# Nanobody mutations at the interface with putative caspase recruitment domain-containing protein 17P

Target, putative caspase recruitment domain-containing protein 17P: MADKVLKEKRKQFIRSVGEGTINGLLGELLETRVLSQEEIEIVKCENATVMDKARALLDSVIRKGAPACQICITYICEEDSHLAGTLGLSAGPTSGNHLTTQDSQIVLPS

Starting nanobody, numbered sequentially: DVQLVESGGGLVQPGGSLRLSCAASGFTFKYFINGWFRQAPGKEREFIGAISWIRGRTYYAVSEKGRFTISRDNSKNTLYLQMNSLRPEDTAVYYCAAGMYRDGDVDPPEEYDYWGQGTLVTVSS

In silico complex, binder last:
Amino acid sequence: MADKVLKEKRKQFIRSVGEGTINGLLGELLETRVLSQEEIEIVKCENATVMDKARALLDSVIRKGAPACQICITYICEEDSHLAGTLGLSAGPTSGNHLTTQDSQIVLPS
Amino acid sequence: DVQLVESGGGLVQPGGSLRLSCAASGFTFKYFINGWFRQAPGKEREFIGAISWIRGRTYYAVSEKGRFTISRDNSKNTLYLQMNSLRPEDTAVYYCAAGMYRDGDVDPPEEYDYWGQGTLVTVSS
Repeated sequence: MADKVLKEKRKQFIRSVGEGTINGLLGELLETRVLSQEEIEIVKCENATVMDKARALLDSVIRKGAPACQICITYICEEDSHLAGTLGLSAGPTSGNHLTTQDSQIVLPS
Repeated sequence: DVQLVESGGGLVQPGGSLRLSCAASGFTFKYFINGWFRQAPGKEREFIGAISWIRGRTYYAVSEKGRFTISRDNSKNTLYLQMNSLRPEDTAVYYCAAGMYRDGDVDPPEEYDYWGQGTLVTVSS
């Protein structure tokens, strides 16, 4: 479950995350309505250091449950590959010899 | 309140084409693994393919290579399965599914947390 993954990686996330990724995550969490504007402001304004902001962000997301945690994992893996590597998160699902893969365009069918 | 709803199934002649849709509500597809499965009568649920995360890498069962295409419209929060060169053996109930992050294979049904009710596709003369 995505919440267990973030709980296991909590210390490493706090030590390793940059403020740019914190701001990006807060933007995604607001857009998806996981966090309210008030919750965003608490993370930003009531926490002086990047590490304190990281703690507040991660603990808020974990309290919101596994789907909320999945949003964070996907964002980190796709937008901060260095942090993803530091956390030991994969580049995506694996495949065996019985699967083929390709980088599909997200193309709108008409 | 998470819901997946498949549509677009029906009767089609052999050699024909059909596009299935899966609309999601209560969550946003692009953060999850999104898969298509099918189940023919008396058979196990079979993996067709999946599309992953924001960048949309696709995965296909080797047996389905070249006939089926998975795509996703993020603005409509909708997953698609384009099926071409249909055969009577493709007759099944088709399911869409969504799953959370795992360091594992994308094809086991156990990796998916949310499922639609399915849409029937019948390929027959």

All structures and outcomes below were predicted by modeling, and none was measured in an experiment.

## CDR3 and CDR2 along the target's long loop

The first mutant combined V106→F and Y114→I in the binder's CDR3. V106 had rested against target P93, while Y114 had only grazed target P67. Once both mutations were introduced, the predicted interaction weakened relative to the starting design, which remained the baseline. The mutant could not be placed reliably on the target. Phenylalanine may have been too bulky beside P93, but neither mutation was tried alone.

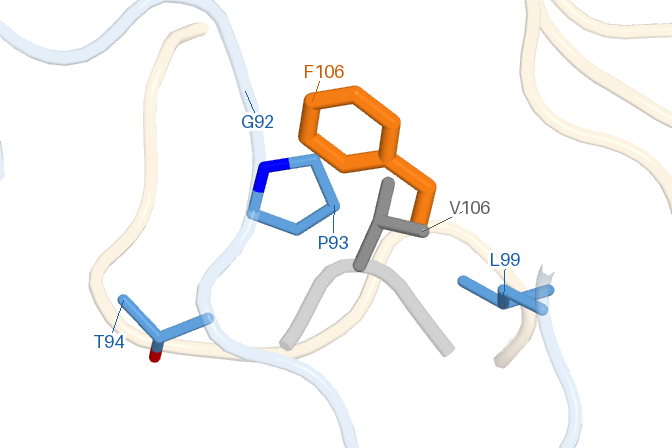
V106→F near target P93, T94 and L99, with the old side chain in gray, the new one in orange and target residues in blue. Dashes in these pictures mark polar contacts in a single prediction; the text counts only contacts that most of the models share.

T58→S in CDR2 was paired with D103→R in CDR3. Binder T58 had hydrogen-bonded to target S104 and the backbone of Q102, and binder D103 had lightly touched target G88 and S90. Due to these mutations, the modeled interaction was undermined. No dependable binding geometry emerged, so the lost methyl group could not be separated from the charge reversal as a cause.

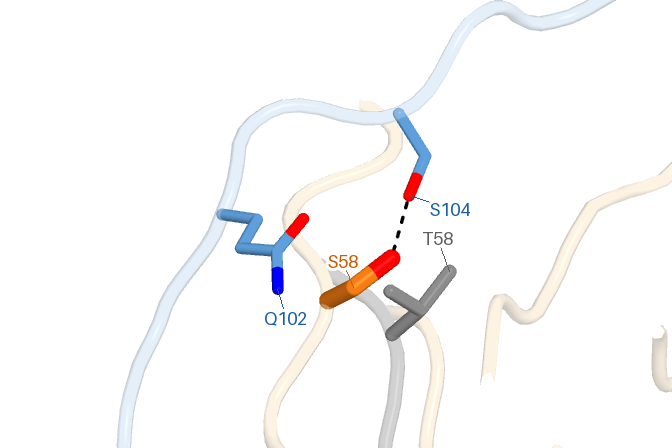
T58→S beside target Q102 and S104.

## CDR1 against the target's helices

Y31→T replaced a binder tyrosine that lay against target T32, I71 and T74, hydrogen-bonded to E28, and bonded through its backbone to Q70 and T74. In simulations of the complex, this mutant was predicted to bind far less favorably than the baseline. Its position on the target was uncertain. Threonine keeps a hydroxyl, but it was probably too short to cover the helical surface and reach E28.

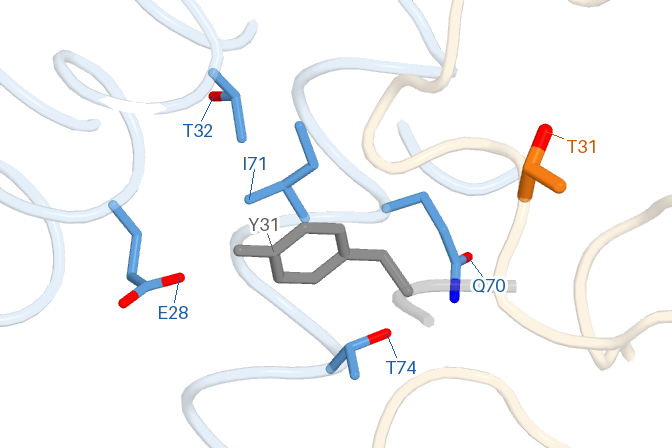
Y31→T, superimposed on the baseline pose, among target E28, T32, Q70, I71 and T74.

## CDR2 between helix and loop

R55→S shortened a binder residue that had leaned on target E78 and shared backbone-mediated hydrogen bonds with it. Modeling suggested that, upon this mutation, the binder lost affinity for the target. The new contacts could not be established, but a long, positive side chain plausibly suited the acidic patch of target E78 and E79 better than serine did.

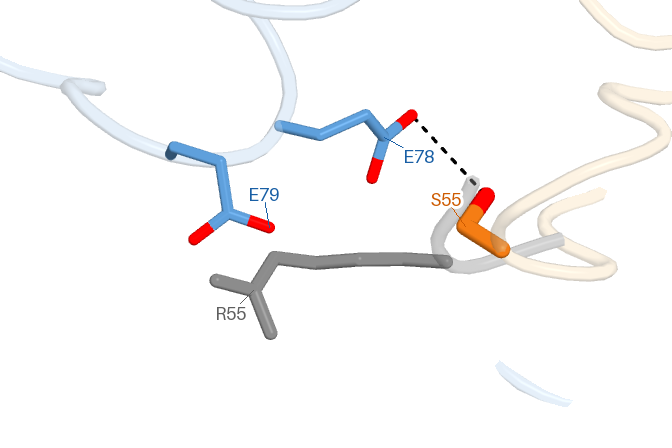
R55→S next to target E78 and E79.

W53→L exchanged the binder tryptophan nestled against target T74, C77 and G92 for a smaller hydrophobic residue. With leucine in place, the computed interaction weakened, and no trustworthy arrangement of the complex was found. Hydrophobicity alone seemed insufficient, perhaps because spanning the gap from helix to loop took the broad indole ring.

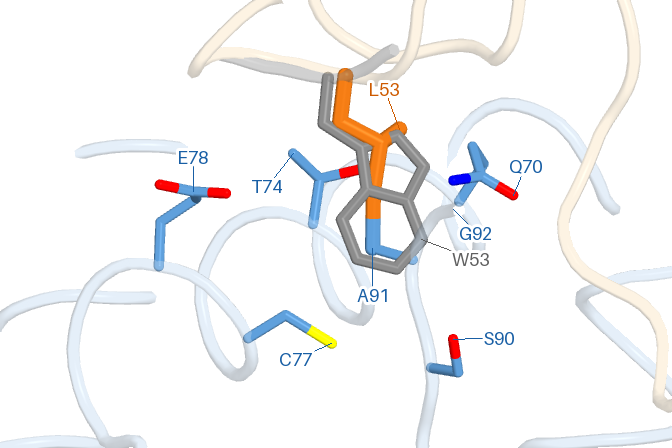
W53→L with target T74, C77, G92 and their neighbors.

G56→V added a side chain where the binder had only skimmed target S104 and I106. Owing to this mutation, the predicted interaction was undermined. The binding mode was unresolved, and the faint original contacts did not explain the loss. Glycine may have allowed a backbone turn that branched valine disfavors.

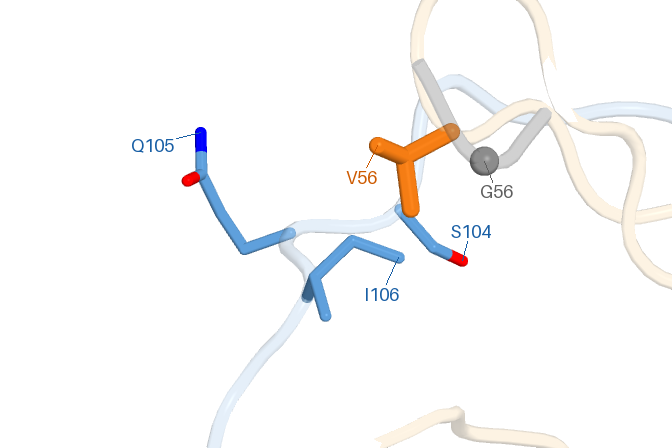
G56→V, overlaid on the baseline pose, near target S104, Q105 and I106.

W53→R put a charged side chain in place of the binder ring that met target T74, C77 and G92. In simulations, this mutant was predicted to bind far less favorably than the baseline and had no well-defined placement. Although target E78 lay nearby, a flexible cation was apparently a poor substitute for a flat, largely nonpolar surface.

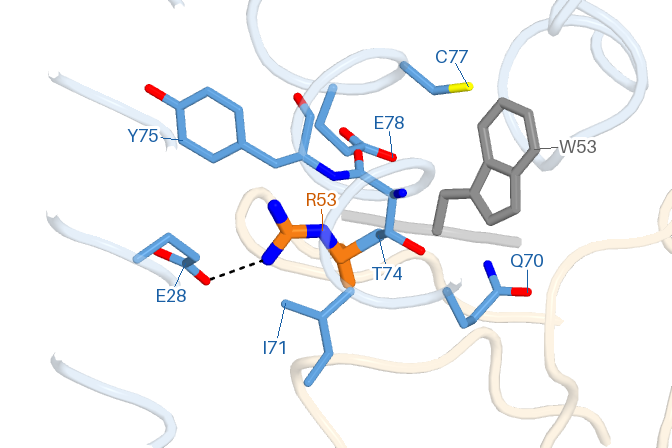
W53→R with target residues including E28, T74, C77 and E78.

W53→P removed the same binder ring from target T74, C77 and G92 while constraining the backbone. Modeling suggested that the binder lost affinity upon this change, though it gave no reliable picture of the complex. As with leucine and arginine, the missing aromatic surface was a likely cause, and proline may also have bent CDR2.

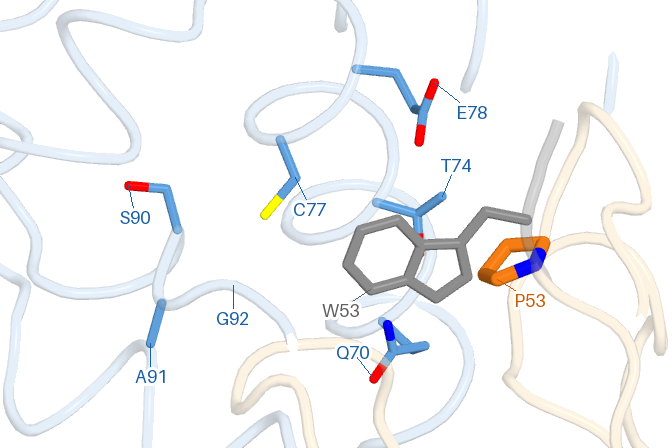
W53→P near target T74, C77, A91 and G92.

T58→Q and Y59→S were made together. Binder T58 had hydrogen-bonded to target Q102 and S104, while Y59 had covered target P93, S95 and T101 and bonded to the P93 backbone. Once the pair was introduced, the predicted interaction persisted essentially unaltered, and the starting design stayed the baseline. Q58 brushed target residues S104 through L108, and S59 scarcely reached P93. Binder I33 and Y60 also lost their packing against target P93 and Q102, respectively. The contacts did not explain why these losses were tolerated.

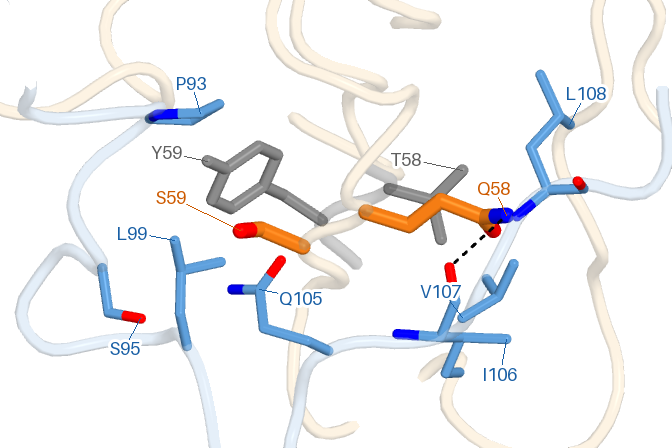
T58→Q and Y59→S with target P93, S95, L99 and Q105 through L108.

## CDR3 at target P93 and L99

D105→P and V106→P placed consecutive prolines in CDR3. Binder D105 had hydrogen-bonded to target T94 through both side chain and backbone, and V106 had sat against target P93. Due to the two mutations, the modeled interaction was reinforced, and this mutant became the baseline.

P105 gave up those hydrogen bonds and only grazed target T94 and L99, whereas P106 packed against both P93 and L99. In CDR2, binder I54 gained contact with target C77 and A91. The prolines may have stiffened CDR3 in a shape that fitted this nonpolar patch, though neither could be credited alone.

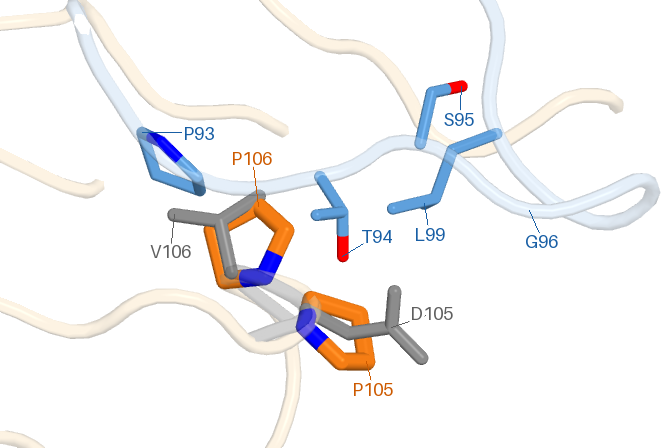
D105→P and V106→P beside target P93, T94, S95, G96 and L99.

## CDR2 around target E78 and A91

I54→T gave a hydroxyl to the binder position that now touched target C77 and A91. In simulations of the complex, this mutant was predicted to bind more favorably than the baseline, and T54 was carried forward with the prolines. Threonine lay against target E78 and A91 and hydrogen-bonded to the A91 backbone. A smaller, polar branched residue probably suited this spot because it could both pack and satisfy a backbone group.

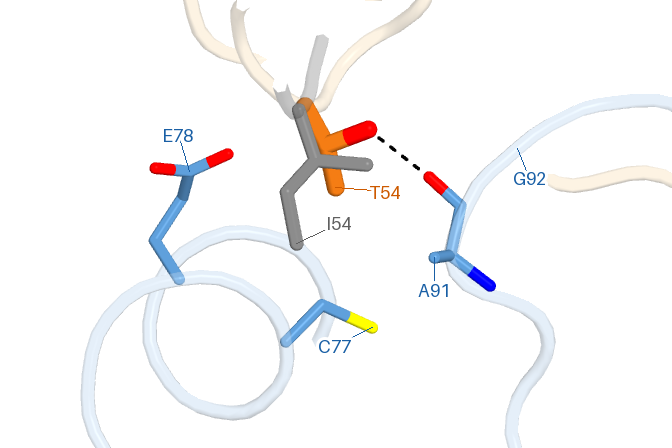
I54→T among target C77, E78, A91 and G92.

W53→P was tried on this baseline, in which the binder tryptophan contacted target T74, A91, G92 and P93. Modeling suggested that, upon this mutation, the binder lost a great deal of affinity. No credible docking arrangement resulted. The ring now lay along more of the target loop, a surface that proline presumably could not cover.

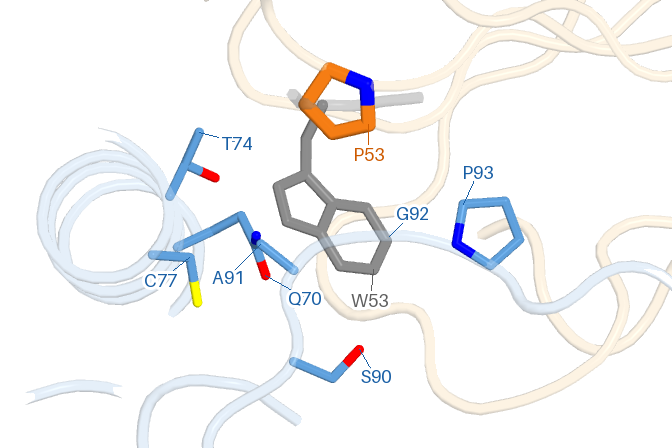
W53→P with target T74, C77 and S90 through P93.

S52→I replaced a small binder residue that hydrogen-bonded to the backbone of target A91. Once isoleucine was introduced, the predicted interaction weakened sharply. I52 pressed on target P93, while binder W53 lost its own contact there. Binder T54 let go of target A91 and hydrogen-bonded to E78 instead. The added bulk appeared to pry CDR2 off the target loop, besides removing the serine's bond.

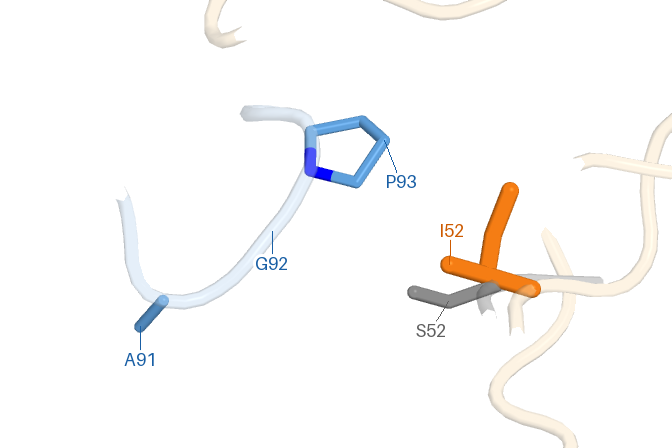
S52→I beside target A91, G92 and P93.

R55→V removed a binder arginine that, in this baseline, lay against target E78 and formed salt bridges with E78 and E79. As a result, the computed interaction was undermined. Valine touched target Q105 instead. Binder W53 and T54 lost packing with target P93 and E78, respectively, although hydrogen bonds to target A91 and T94 appeared. Together with the serine mutant, this suggested a preference for length and positive charge near the glutamates.

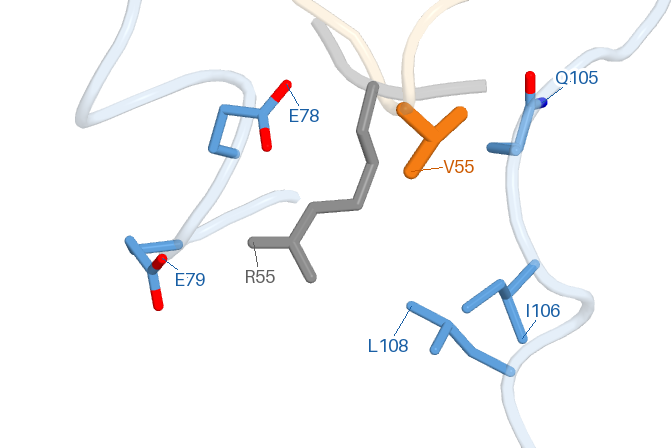
R55→V with target E78, E79, Q105, I106 and L108.

## CDR3 and CDR2 around target L89 to P93

R102→T shortened a CDR3 residue that had made only glancing contact with target P93. In simulations, this mutant was predicted to bind more favorably than the baseline, which it replaced. T102 settled against P93, and the backbone of binder G104 gained a hydrogen bond to target T94. A compact, uncharged side chain may have let CDR3 sit closer to the target loop.

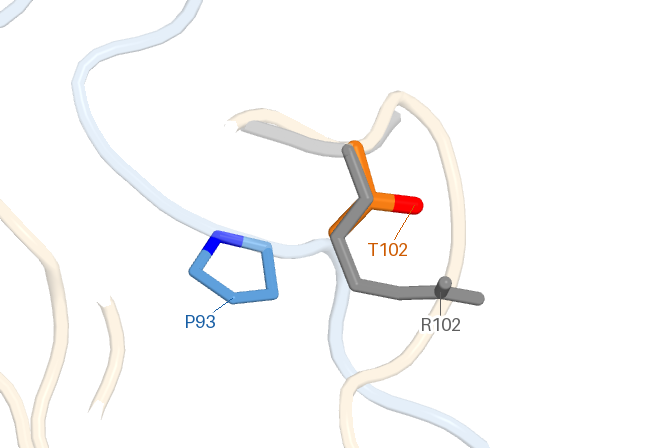
R102→T next to target P93.

W53→P was then combined with T54→L. Binder W53 had lain along target A91, G92 and P93, while T54 had touched target E78 and bonded to the A91 backbone. Modeling suggested that, upon these mutations, the binder lost much of its affinity. It shifted on the target, with P53 and L54 both meeting helical T74, and binder S52 also lost its bond to A91. New contacts with target C77 and E78 evidently did not offset releasing the loop. This agreed with the earlier W53→P mutants, but leucine's share was unknown.

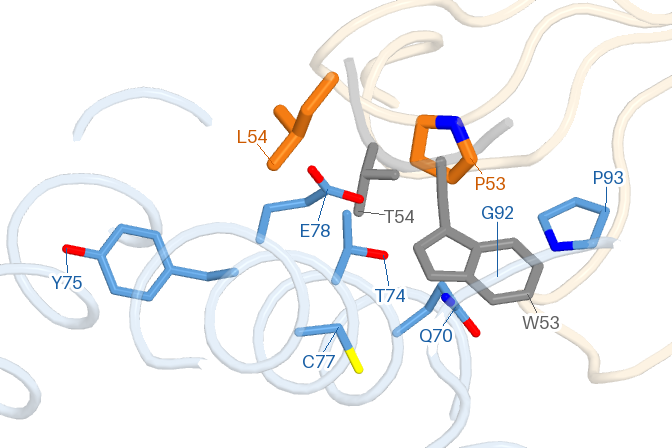
W53→P and T54→L near target T74, C77, E78, G92 and P93.

R57→S in CDR2 accompanied Y101→A in CDR3. Binder R57 had rested on target T101 and formed a salt bridge with target D103. Binder Y101 had packed among target V5, I73, L89 and S90 and hydrogen-bonded to the S90 backbone. Once both were replaced, the predicted interaction weakened greatly. S57 hydrogen-bonded to target D103, and A101 kept only its backbone bond to target Q70. Emptying a hydrophobic pocket and losing the salt bridge could each have contributed.

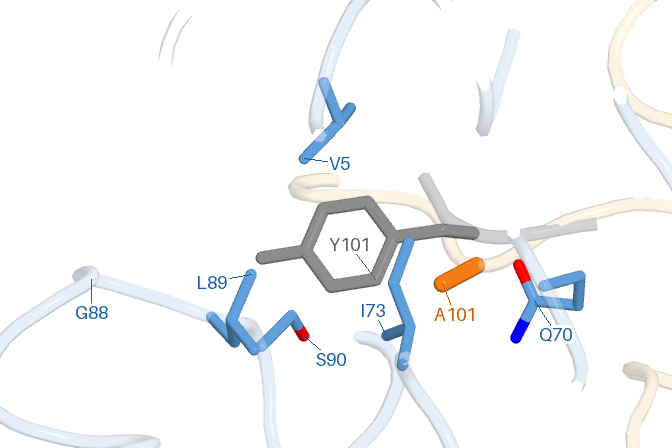
Y101→A among target V5, Q70, I73, G88, L89 and S90.

## The whole interface

The best design carried I54→T, R102→T, D105→P and V106→P, and was predicted to bind far more favorably than the starting nanobody, with a confidently modeled interface.

Final sequence: DVQLVESGGGLVQPGGSLRLSCAASGFTFKYFINGWFRQAPGKEREFIGAISWTRGRTYYAVSEKGRFTISRDNSKNTLYLQMNSLRPEDTAVYYCAAGMYTDGPPDPPEEYDYWGQGTLVTVSS

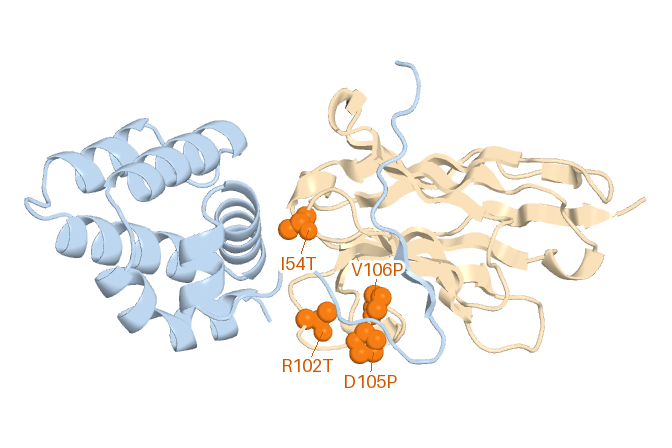
The final complex, with the target in pale blue, the binder in pale orange and the mutated side chains as orange spheres.

The predictions favored a binder that held both the target's helices and the loop following them. Large aromatics carried much of the interface: binder Y31 on the helical face, W53 along target A91 to P93, and probably Y101 in the pocket by target V5, I73 and L89. Binder T58, Y60 and V62 added backbone pairing with target Q102, T100 and H98.

Near target A91 to T94, the models preferred compact binder residues: hydroxyl-bearing S52 and T54 to bond with the target backbone, threonine at 102, and the proline pair at 105 and 106. Arginine was favored at binder position 55, although only its backbone bond to target E78 remained in the final model.

The changes to avoid, by these predictions, were replacing the rings at binder positions 31 and 53, adding branched bulk at 52 or 56, and shortening R55. The pairs V106→F with Y114→I, T58→S with D103→R, and R57→S with Y101→A were also disfavored.